Antibody swaps against an LprI-like protein

The target is the lysozyme inhibitor LprI-like N-terminal domain-containing protein from Crenobacter.

Target sequence (residues unprefixed): MMKTAIAAALLAGLGLAGHAAAGPSYGKPFHACMERAGGVTQAMIECIGEELDRQDARLNRVYRERLSELVPARRALLQSVQRQWLRYRDANCGFYYDPDGGSIARVLAADCRLRMTAERADELDALGQR

Starting antibody Fv (heavy chain H:, light chain L:, each numbered sequentially): VH: QVQLQQSGPEDVKPGASVKISCKASGYSIDFRFSLWNWVKQSPGKGLEWLAHILGDIFSSYNPSLKSRATLTVDKSSSTVYLELRSLTSEDSSVYYCARAHVLFGSKLKVYWGQGTTVTVSS VL: DIVMTQTPSSLPVSLGDQASISCRSSQSLVDDGGVTWLEWYLQKPGQSPKLLIYKVSNRASGVPDRFSGSGSGTDFTLKISRVEAEDLGIYYCFQFDDGRSTFGAGTKLELK

Folding the sequences together gives this model.
């Protein structure tokens, strides 16, 4: 819910015509990279990988912040949840990598990993004291 | 069953723009795994691929149209749009949208819209 | 860009004949994932195109088994073992690659 509203607002701020709720909002470097890629699979995967590095860093930062705010029992529970989430992300995005899906399946799997990572970071950010 | 409904006929002057819609209905659309294609057919001519968009991930355009065409998506209404700008008489054609689901499966289905006639007349 | 060359441009037949339509690409259609995205479509007058064959040889749902596709690399063929009246129309081959797609010019299957 909150992630959807944030993404829609950021898309509108970038001047895009699409006004529906969208996935995670990425920075200008990602969008410029994907535009230069022009639909070329390997170039798009490289763009996605670079943004994934940024989103992984953000996820790790927000996760550590949430852990620091929790008492030991709640901290242990979040750590367990995060390990399960990592396994789920890998399994879910591995499913997207259809062996009969050709080059598009590679893009779908890469996008899955990026999107799930950014969405999880948004979710953990929203759990903070507000 | 999935149906694709395109917007109605457009009658425009040279230099104008049009924005054609293609709306999916009947089922909840698996938007992320939908490859949407736009195809042009001039009177008495063959099919010409114009562009595709994969969900909200990426789009690709026929080089002859990349500077005049834009694909956009409205996920909340399961609608894809093709905008064509700076129209000339050469753009007078029927425009089709087509949707394919690209996730793993043993049988590919491609759904086609009914076509949208664009007439550019001076 | 990949050029798709279809032959013949017109194929007159009698009902019950076998028909064979050729499609040749200017370069290999095998993508980075090892898949050959070559499709065949039929378009009847006043109608939207209909998918017949995908990934070279797979029949789409509801397509009769008299339609078969074959080929590899740059050379592809659509065969109709026994032409019926409902098979008349224009056939297109279609390729999908990294960022662009191309239709062949079409083959009109028509009665003699």
């Amino acid at each position: 819910m909150m992630k959807t509203a944030i993404a829609a607002a950021l898309l509108a701020g970038l001047g895009l015509a699409g006004h529906a709720a969208a996935g995670p909002s990425y920075g200008k470097p990602f969008h410029a990279c994907m535009e230069r890629a022009g639909g070329v699979t390997q170039a798009m995967i490289e763009c996605i990988g670079e943004e994934l590095d940024r989103q992984d860093a953000r996820l790790n930062r927000v996760y550590r912040e949430r852990l620091s705010e929790l008492v030991p029992a709640r901290r242990a529970l979040l750590q367990s949840v995060q390990r399960q989430w990592l396994r789920y992300r890998d399994a879910n995005c591995g499913f997207y990598y259809d062996p009969d899906g050709g080059s598009i399946a590679r893009v779908l799997a890469a996008d899955c990993r990026l999107r799930m990572t950014a969405e999880r970071a948004d979710e953990l950010d929203a759990l903070g004291q507000r | 069953q999935v149906q694709l409904q395109q917007s109605g006929p457009e009658d425009v002057k040279p230099g104008a723009s049009v924005k054609i819609s293609c709306k999916a209905s009947g089922y909840s659309i698996d938007f992320r795994f939908s490859l949407w294609n736009w195809v042009k057919q001039s009177p008495g001519k063959g099919l010409e691929w114009l562009a595709h968009i994969l969900g909200d991930i990426f789009s690709s355009y026929n080089p002859s149209l990349k500077s005049r065409a834009t694909l956009t998506v409205d996920k909340s209404s399961s609608t894809v749009y093709l905008e064509l700008r700076s129209l000339t008489s050469e753009d007078s054609s029927v425009y089709y949208c087509a949707r394919a689901h690209v996730l793993f499966g043993s049988k590919l289905k491609v759904y086609w819209g009914q076509g949208t006639t664009v007439t550019v007349s001076s | 860009d990949i050029v798709m060359t279809q032959t013949p441009s017109s194929l007159p037949v009698s009902l019950g004949d076998q028909a064979s339509i050729s499609c040749r690409s200017s370069q290999s259609l095998v993508d980075d994932g090892g898949v050959t995205w070559l499709e065949w479509y039929l378009q009847k007058p006043g109608q939207s195109p209909k998918l017949l064959i995908y990934k070279v040889s797979n029949r789409a749902s509801g397509v009769p088994d008299r339609f078969s596709g074959s080929g590899s690399g740059t050379d592809f063929t659509l065969k109709i073992s026994r032409v019926e009246a409902e098979d008349l129309g224009i056939y297109y081959c279609f390729q999908f690659d990294d960022g662009r797609s191309t239709f062949g010019a079409g083959t009109k299957l028509e009665l003699k």

Every structure and every change in binding described here is a prediction, not a measurement.

1. What does L:K55→N do in CDR-L2? The variant is less likely to bind, by the model, so the starting design remains the incumbent. Lysine donates a hydrogen bond to the backbone of target D100, whereas asparagine makes no lasting contact and the antibody repositions. The shorter side chain probably cannot reach this loop.

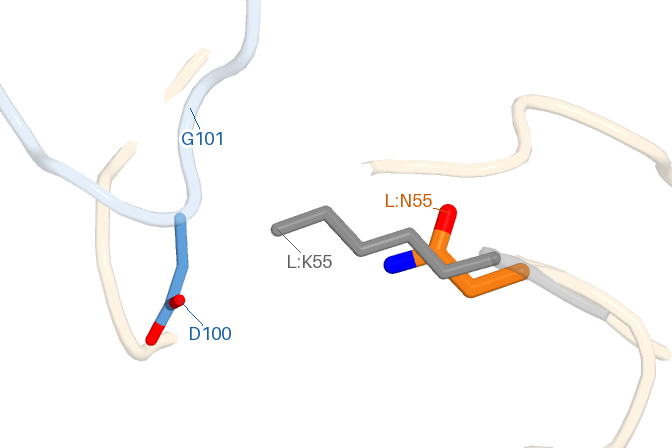
L:K55→N beside target D100 and G101, with the old side chain gray, the new one orange and target residues blue. The close-ups each come from a single predicted structure, whose polar contacts are dashed; only those that persist from model to model count as bonds in the text.

2. How does L:D31→S fare in CDR-L1? It is level by the score and is not kept. Aspartate lies against G102 and S103, hydrogen bonding to both the backbone and side chain of S103, while serine only grazes them. Those bonds look important, but the slightly different binding arrangement apparently manages without them.

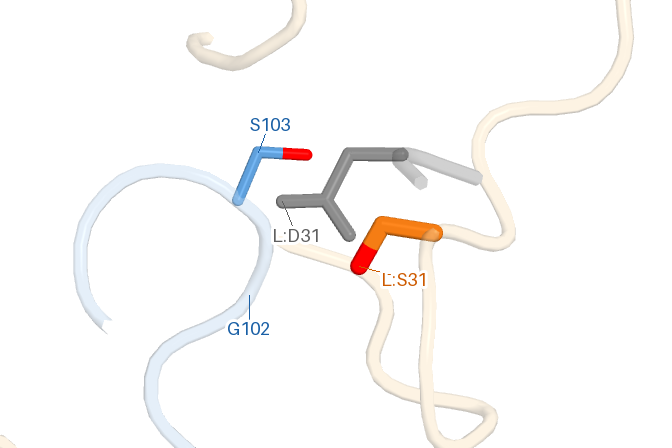
L:D31→S near target G102 and S103.

3. What follows from H:F33→L in CDR-H1 together with H:F58→V in CDR-H2? The design is expected to be a weaker binder, and the incumbent stays. H:F33 rests against Y96 and L108, but leucine just brushes L108. H:F58 covers G39, M44 and V107, while valine meets M34 and M44. Smaller side chains plausibly fill these nonpolar surfaces less well, though the two effects cannot be separated.

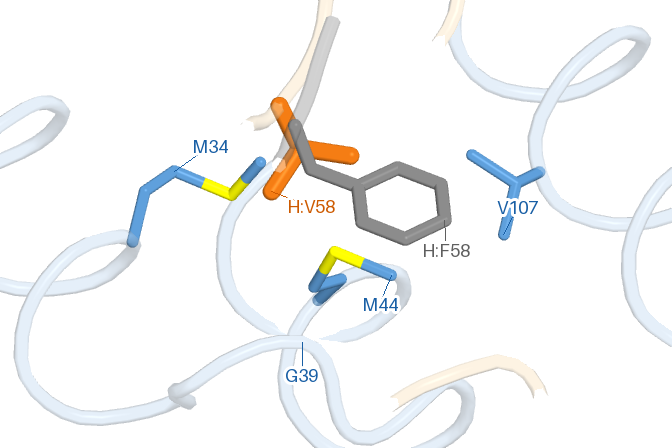
H:F58→V among target M34, G39, M44 and V107.

4. Suppose H:F33→L is paired with H:F58→P instead? This design is far inferior by the score and is dropped. The model cannot place it reliably, so no new contacts can be read. Both aromatic rings are again missing, and proline's restricted backbone may also distort CDR-H2.

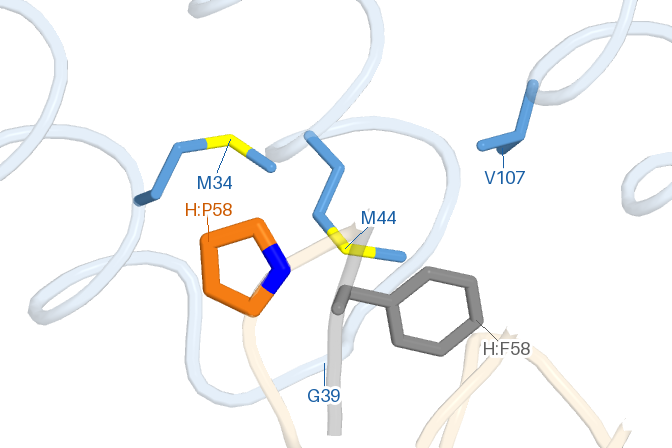
H:F58→P with target M34, G39, M44 and V107.

5. What about H:S60→R in CDR-H2 with L:D31→G? Predicted binding is essentially unchanged, as is the incumbent. H:S60 skims G38 and G39, whereas the longer arginine lies along G39 and hydrogen bonds to its backbone and to T41. Glycine gives up the contacts of L:D31 with G102 and S103. Gain and loss may cancel, but round 2 suggests both could simply be small.

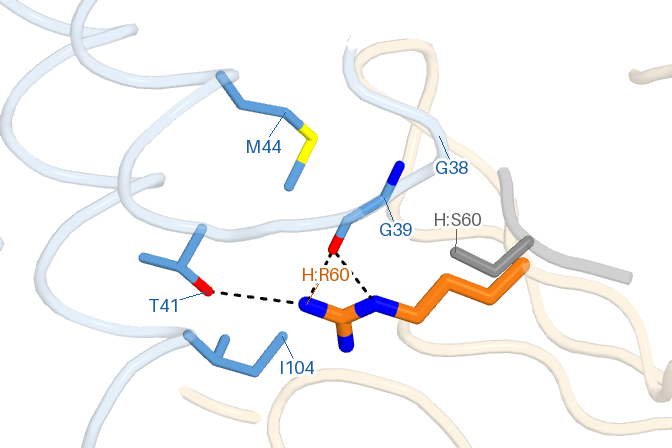
H:S60→R near target G38, G39 and T41.

6. How do H:F58→L and H:S60→A perform together? The variant is much less likely to bind, by the model, and is discarded. Its placement is too uncertain to interpret. H:S60 has little contact to lose, which casts suspicion on removing the ring that covers M44 and V107, although this round cannot isolate that swap.

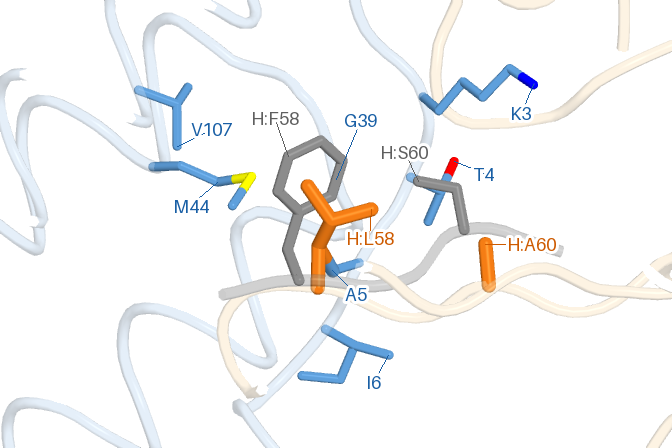
H:F58→L and H:S60→A with target residues including G39, M44 and V107.

7. And if H:F58→L comes with H:I57→Y, its CDR-H2 neighbour? A weaker binder is expected, so neither is retained. Isoleucine sits against D111; tyrosine hydrogen bonds to it and reaches Y26, F30 and M34. Leucine keeps M44 and V107 but trades G39 for M34. The broader contact does not explain the decline, which may reflect the missing H:F58 ring or the altered docking.

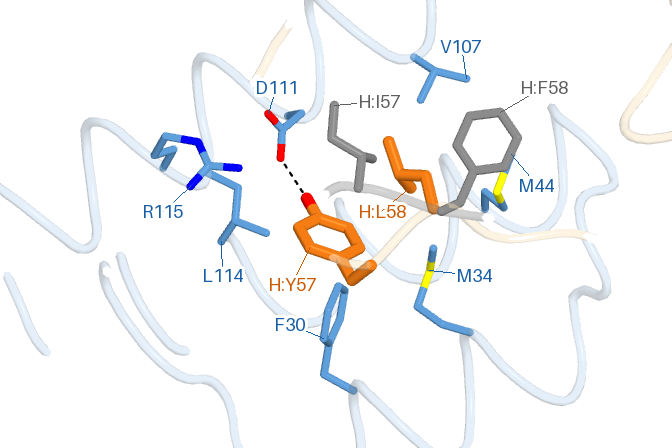
H:I57→Y and H:F58→L near target F30, M34, M44, V107 and D111.

8. What is the effect of H:L54→N in CDR-H2? It is inferior by the score, leaving the incumbent in place. Leucine nestles against L108, which asparagine hardly meets. The antibody also moves, parting H:R32 from R115 and H:L103 from Y96. A polar amide seems a poor partner for this hydrophobic helix face.

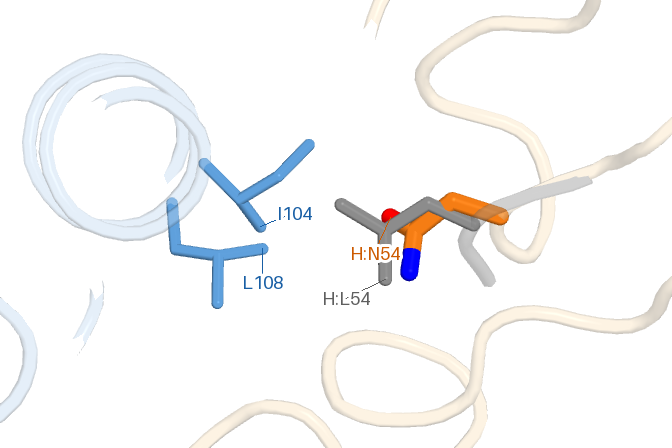
H:L54→N beside target I104 and L108.

9. What happens with H:R32→D in CDR-H1 and L:K55→V? The model rates binding less likely, and the pair is set aside. H:R32 touches the similarly charged R115, so reversing its charge might seem helpful, yet aspartate finds no stable partner. Valine cannot supply lysine's hydrogen bond to D100. As in round 1, losing that bond may contribute.

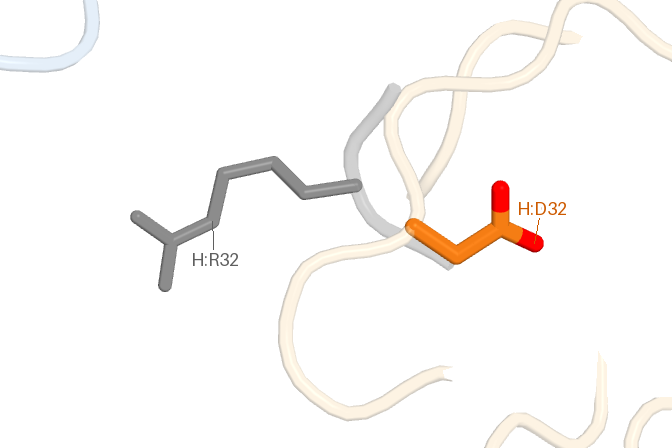
H:R32→D, with the old binder overlaid on the new pose and no target residue near enough to draw.

10. Does L:G33→S in CDR-L1 make a difference? By the score it is a tie, and the incumbent holds. Glycine only skirts G102 and S103, while serine settles against G102. Elsewhere L:D98 gains a hydrogen bond to T41 and H:R32 loses contact with R115. These small exchanges apparently amount to little.

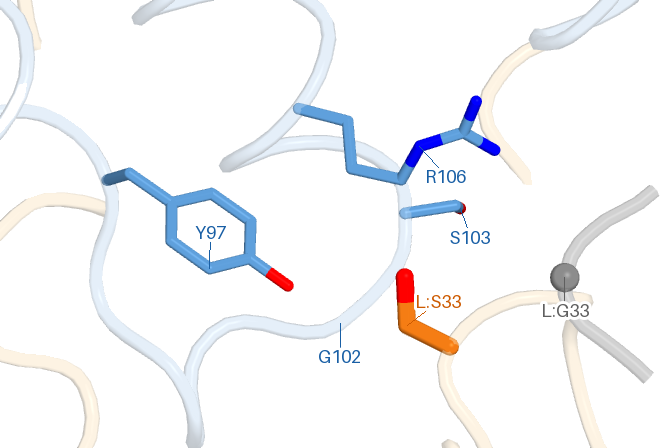
L:G33→S near target G102, S103 and R106.

11. Where do H:R32→P and H:I57→V lead? The result is expected to be a weaker binder and is not carried forward. Valine preserves isoleucine's contact with D111. Proline leaves R115 and only grazes Y96 and L108, while H:L103 slips off Y96. Proline may reshape CDR-H1, but either swap could be responsible.

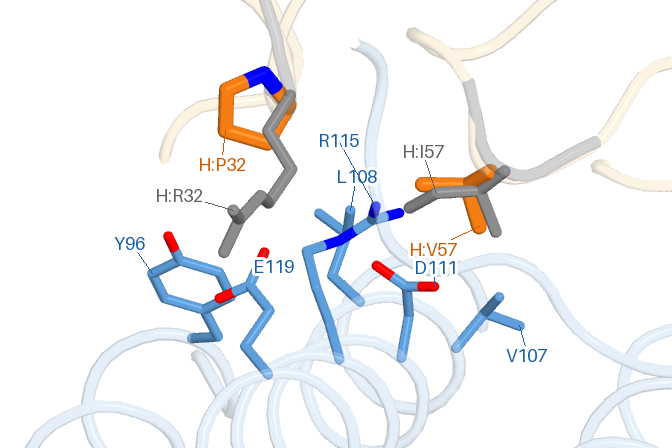
H:R32→P and H:I57→V with target Y96, L108, D111 and R115.

12. What comes of L:G33→M with L:G99→M in CDR-L3? The design is about as likely to bind as the incumbent, by the model, and does not replace it. Both glycines make only glancing contact. L:M33 spreads over Y97, P99, G102 and R106, while L:M99 meets G39 and V40 and forms a backbone hydrogen bond with G39. The cost of ordering two flexible side chains may offset the extra contact.

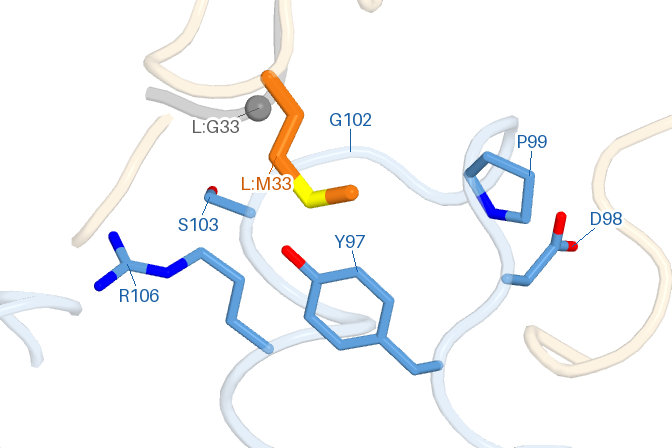
L:G33→M near target Y97, P99, G102 and R106.

13. How about H:V102→I in CDR-H3? The score hardly moves, so valine stays. Both branched hydrophobic side chains lean on I104, and the added carbon finds no new partner. The H:L103 contact with Y96 and the L:D32 salt bridge to R106 disappear, while L:D98 bonds to T41, with no evident net effect.

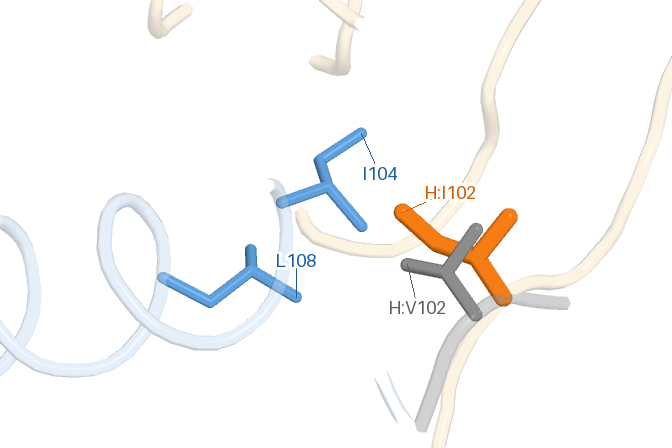
H:V102→I beside target I104 and L108.

14. What do H:G105→L in CDR-H3 and L:D98→N in CDR-L3 bring? This design is expected to be a stronger binder and becomes the incumbent. Glycine scarcely reaches target D98, whereas leucine rests on G101. L:D98 only brushes G39, V40 and T41, but asparagine hydrogen bonds to T41 and S103, including the S103 backbone, and contacts M44 and I104. A neutral amide can both donate and accept hydrogen bonds, and should tolerate partial burial better than a charge. That is a plausible explanation, but neither swap is tested alone.

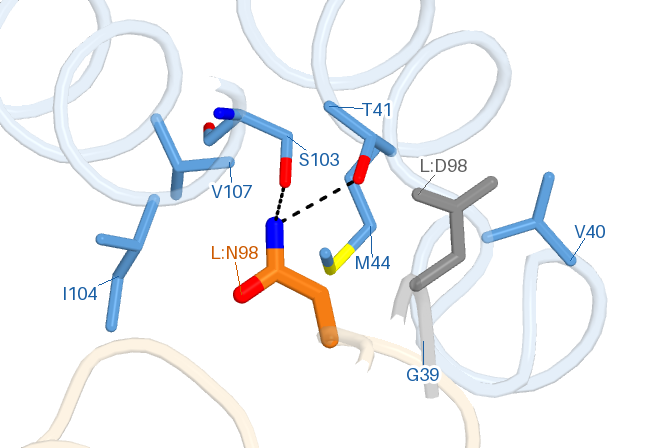
L:D98→N among target T41, M44, S103 and I104.

15. On that background, what does L:G99→A do? It is superior by the score and joins the other two swaps in the incumbent. Glycine here already has a backbone hydrogen bond with G39. Alanine keeps it and adds close contact with G39 and V40, although H:V102 leaves L108 and L:N98 leaves I104. The methyl group may fill a small gap and steady the loop. Methionine made similar contacts in round 12 without a gain, but on another background and alongside a second swap.

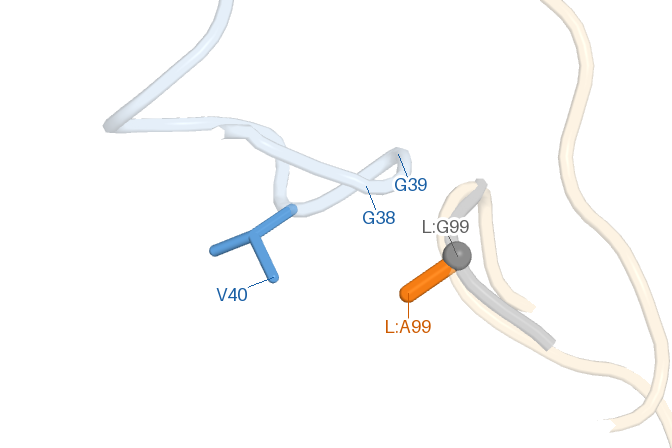
L:G99→A beside target G38, G39 and V40.

16. What results from H:I57→D? The variant is far less likely to bind, by the model, and the incumbent is unchanged. Isoleucine lies against D111, but aspartate holds no contact, and as the antibody moves L:N98 loses M44. Repulsion from the acidic D111 is a likely cause, perhaps compounded by the loss of nonpolar surface.

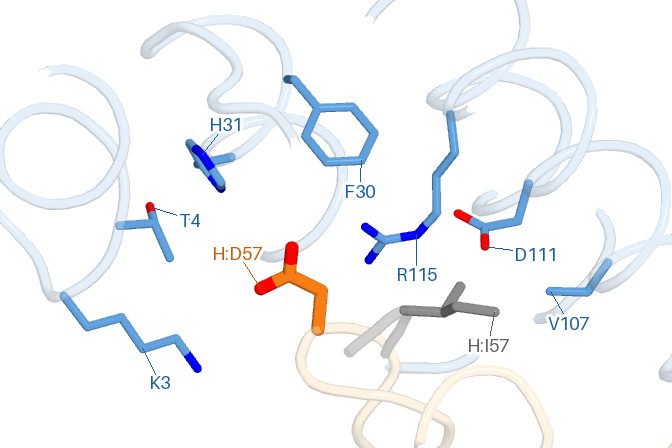
H:I57→D with target residues including V107, D111 and R115.

The best design overall comes from round 15 and carries H:G105→L, L:D98→N and L:G99→A. It is expected to be a much stronger binder than the start, and its interface is modelled with confidence.

Final sequence: VH: QVQLQQSGPEDVKPGASVKISCKASGYSIDFRFSLWNWVKQSPGKGLEWLAHILGDIFSSYNPSLKSRATLTVDKSSSTVYLELRSLTSEDSSVYYCARAHVLFLSKLKVYWGQGTTVTVSS VL: DIVMTQTPSSLPVSLGDQASISCRSSQSLVDDGGVTWLEWYLQKPGQSPKLLIYKVSNRASGVPDRFSGSGSGTDFTLKISRVEAEDLGIYYCFQFDNARSTFGAGTKLELK

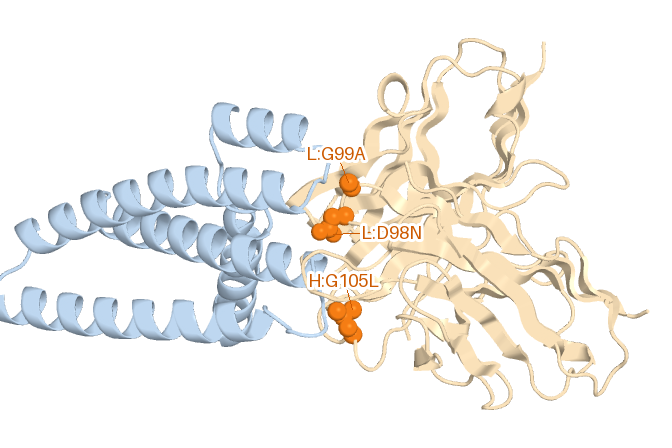
The whole final complex, with the target pale blue, the binder pale orange and side chains that differ from the start as orange spheres.

The predictions favor hydrophobic cover for the target's helices: H:F33 on Y96 and L108, H:F58 on M44 and V107, H:L54 on I104 and L108, and H:V102 and L:F96 on I104. Every design lacking H:F58 fares worse, though each also carries another swap.

Around that core, the model prefers lysine at L:55 to reach the D100 backbone, a neutral amide at L:98 between T41 and S103, and a small alanine at L:99 against G39 and V40. H:L105 arrives with L:N98 but has no clear contact in the final complex, so its role is uncertain. H:D56 and L:D32 pair with R115 and R106, although neither is swapped directly. L:31 and L:33 appear tolerant.

The predictions argue against an acid at H:57 beside D111, asparagine at H:54, shorter side chains at L:55 and, less certainly, replacing H:R32 or shrinking the two heavy-chain phenylalanines. Added contact alone is no guarantee of stronger predicted binding.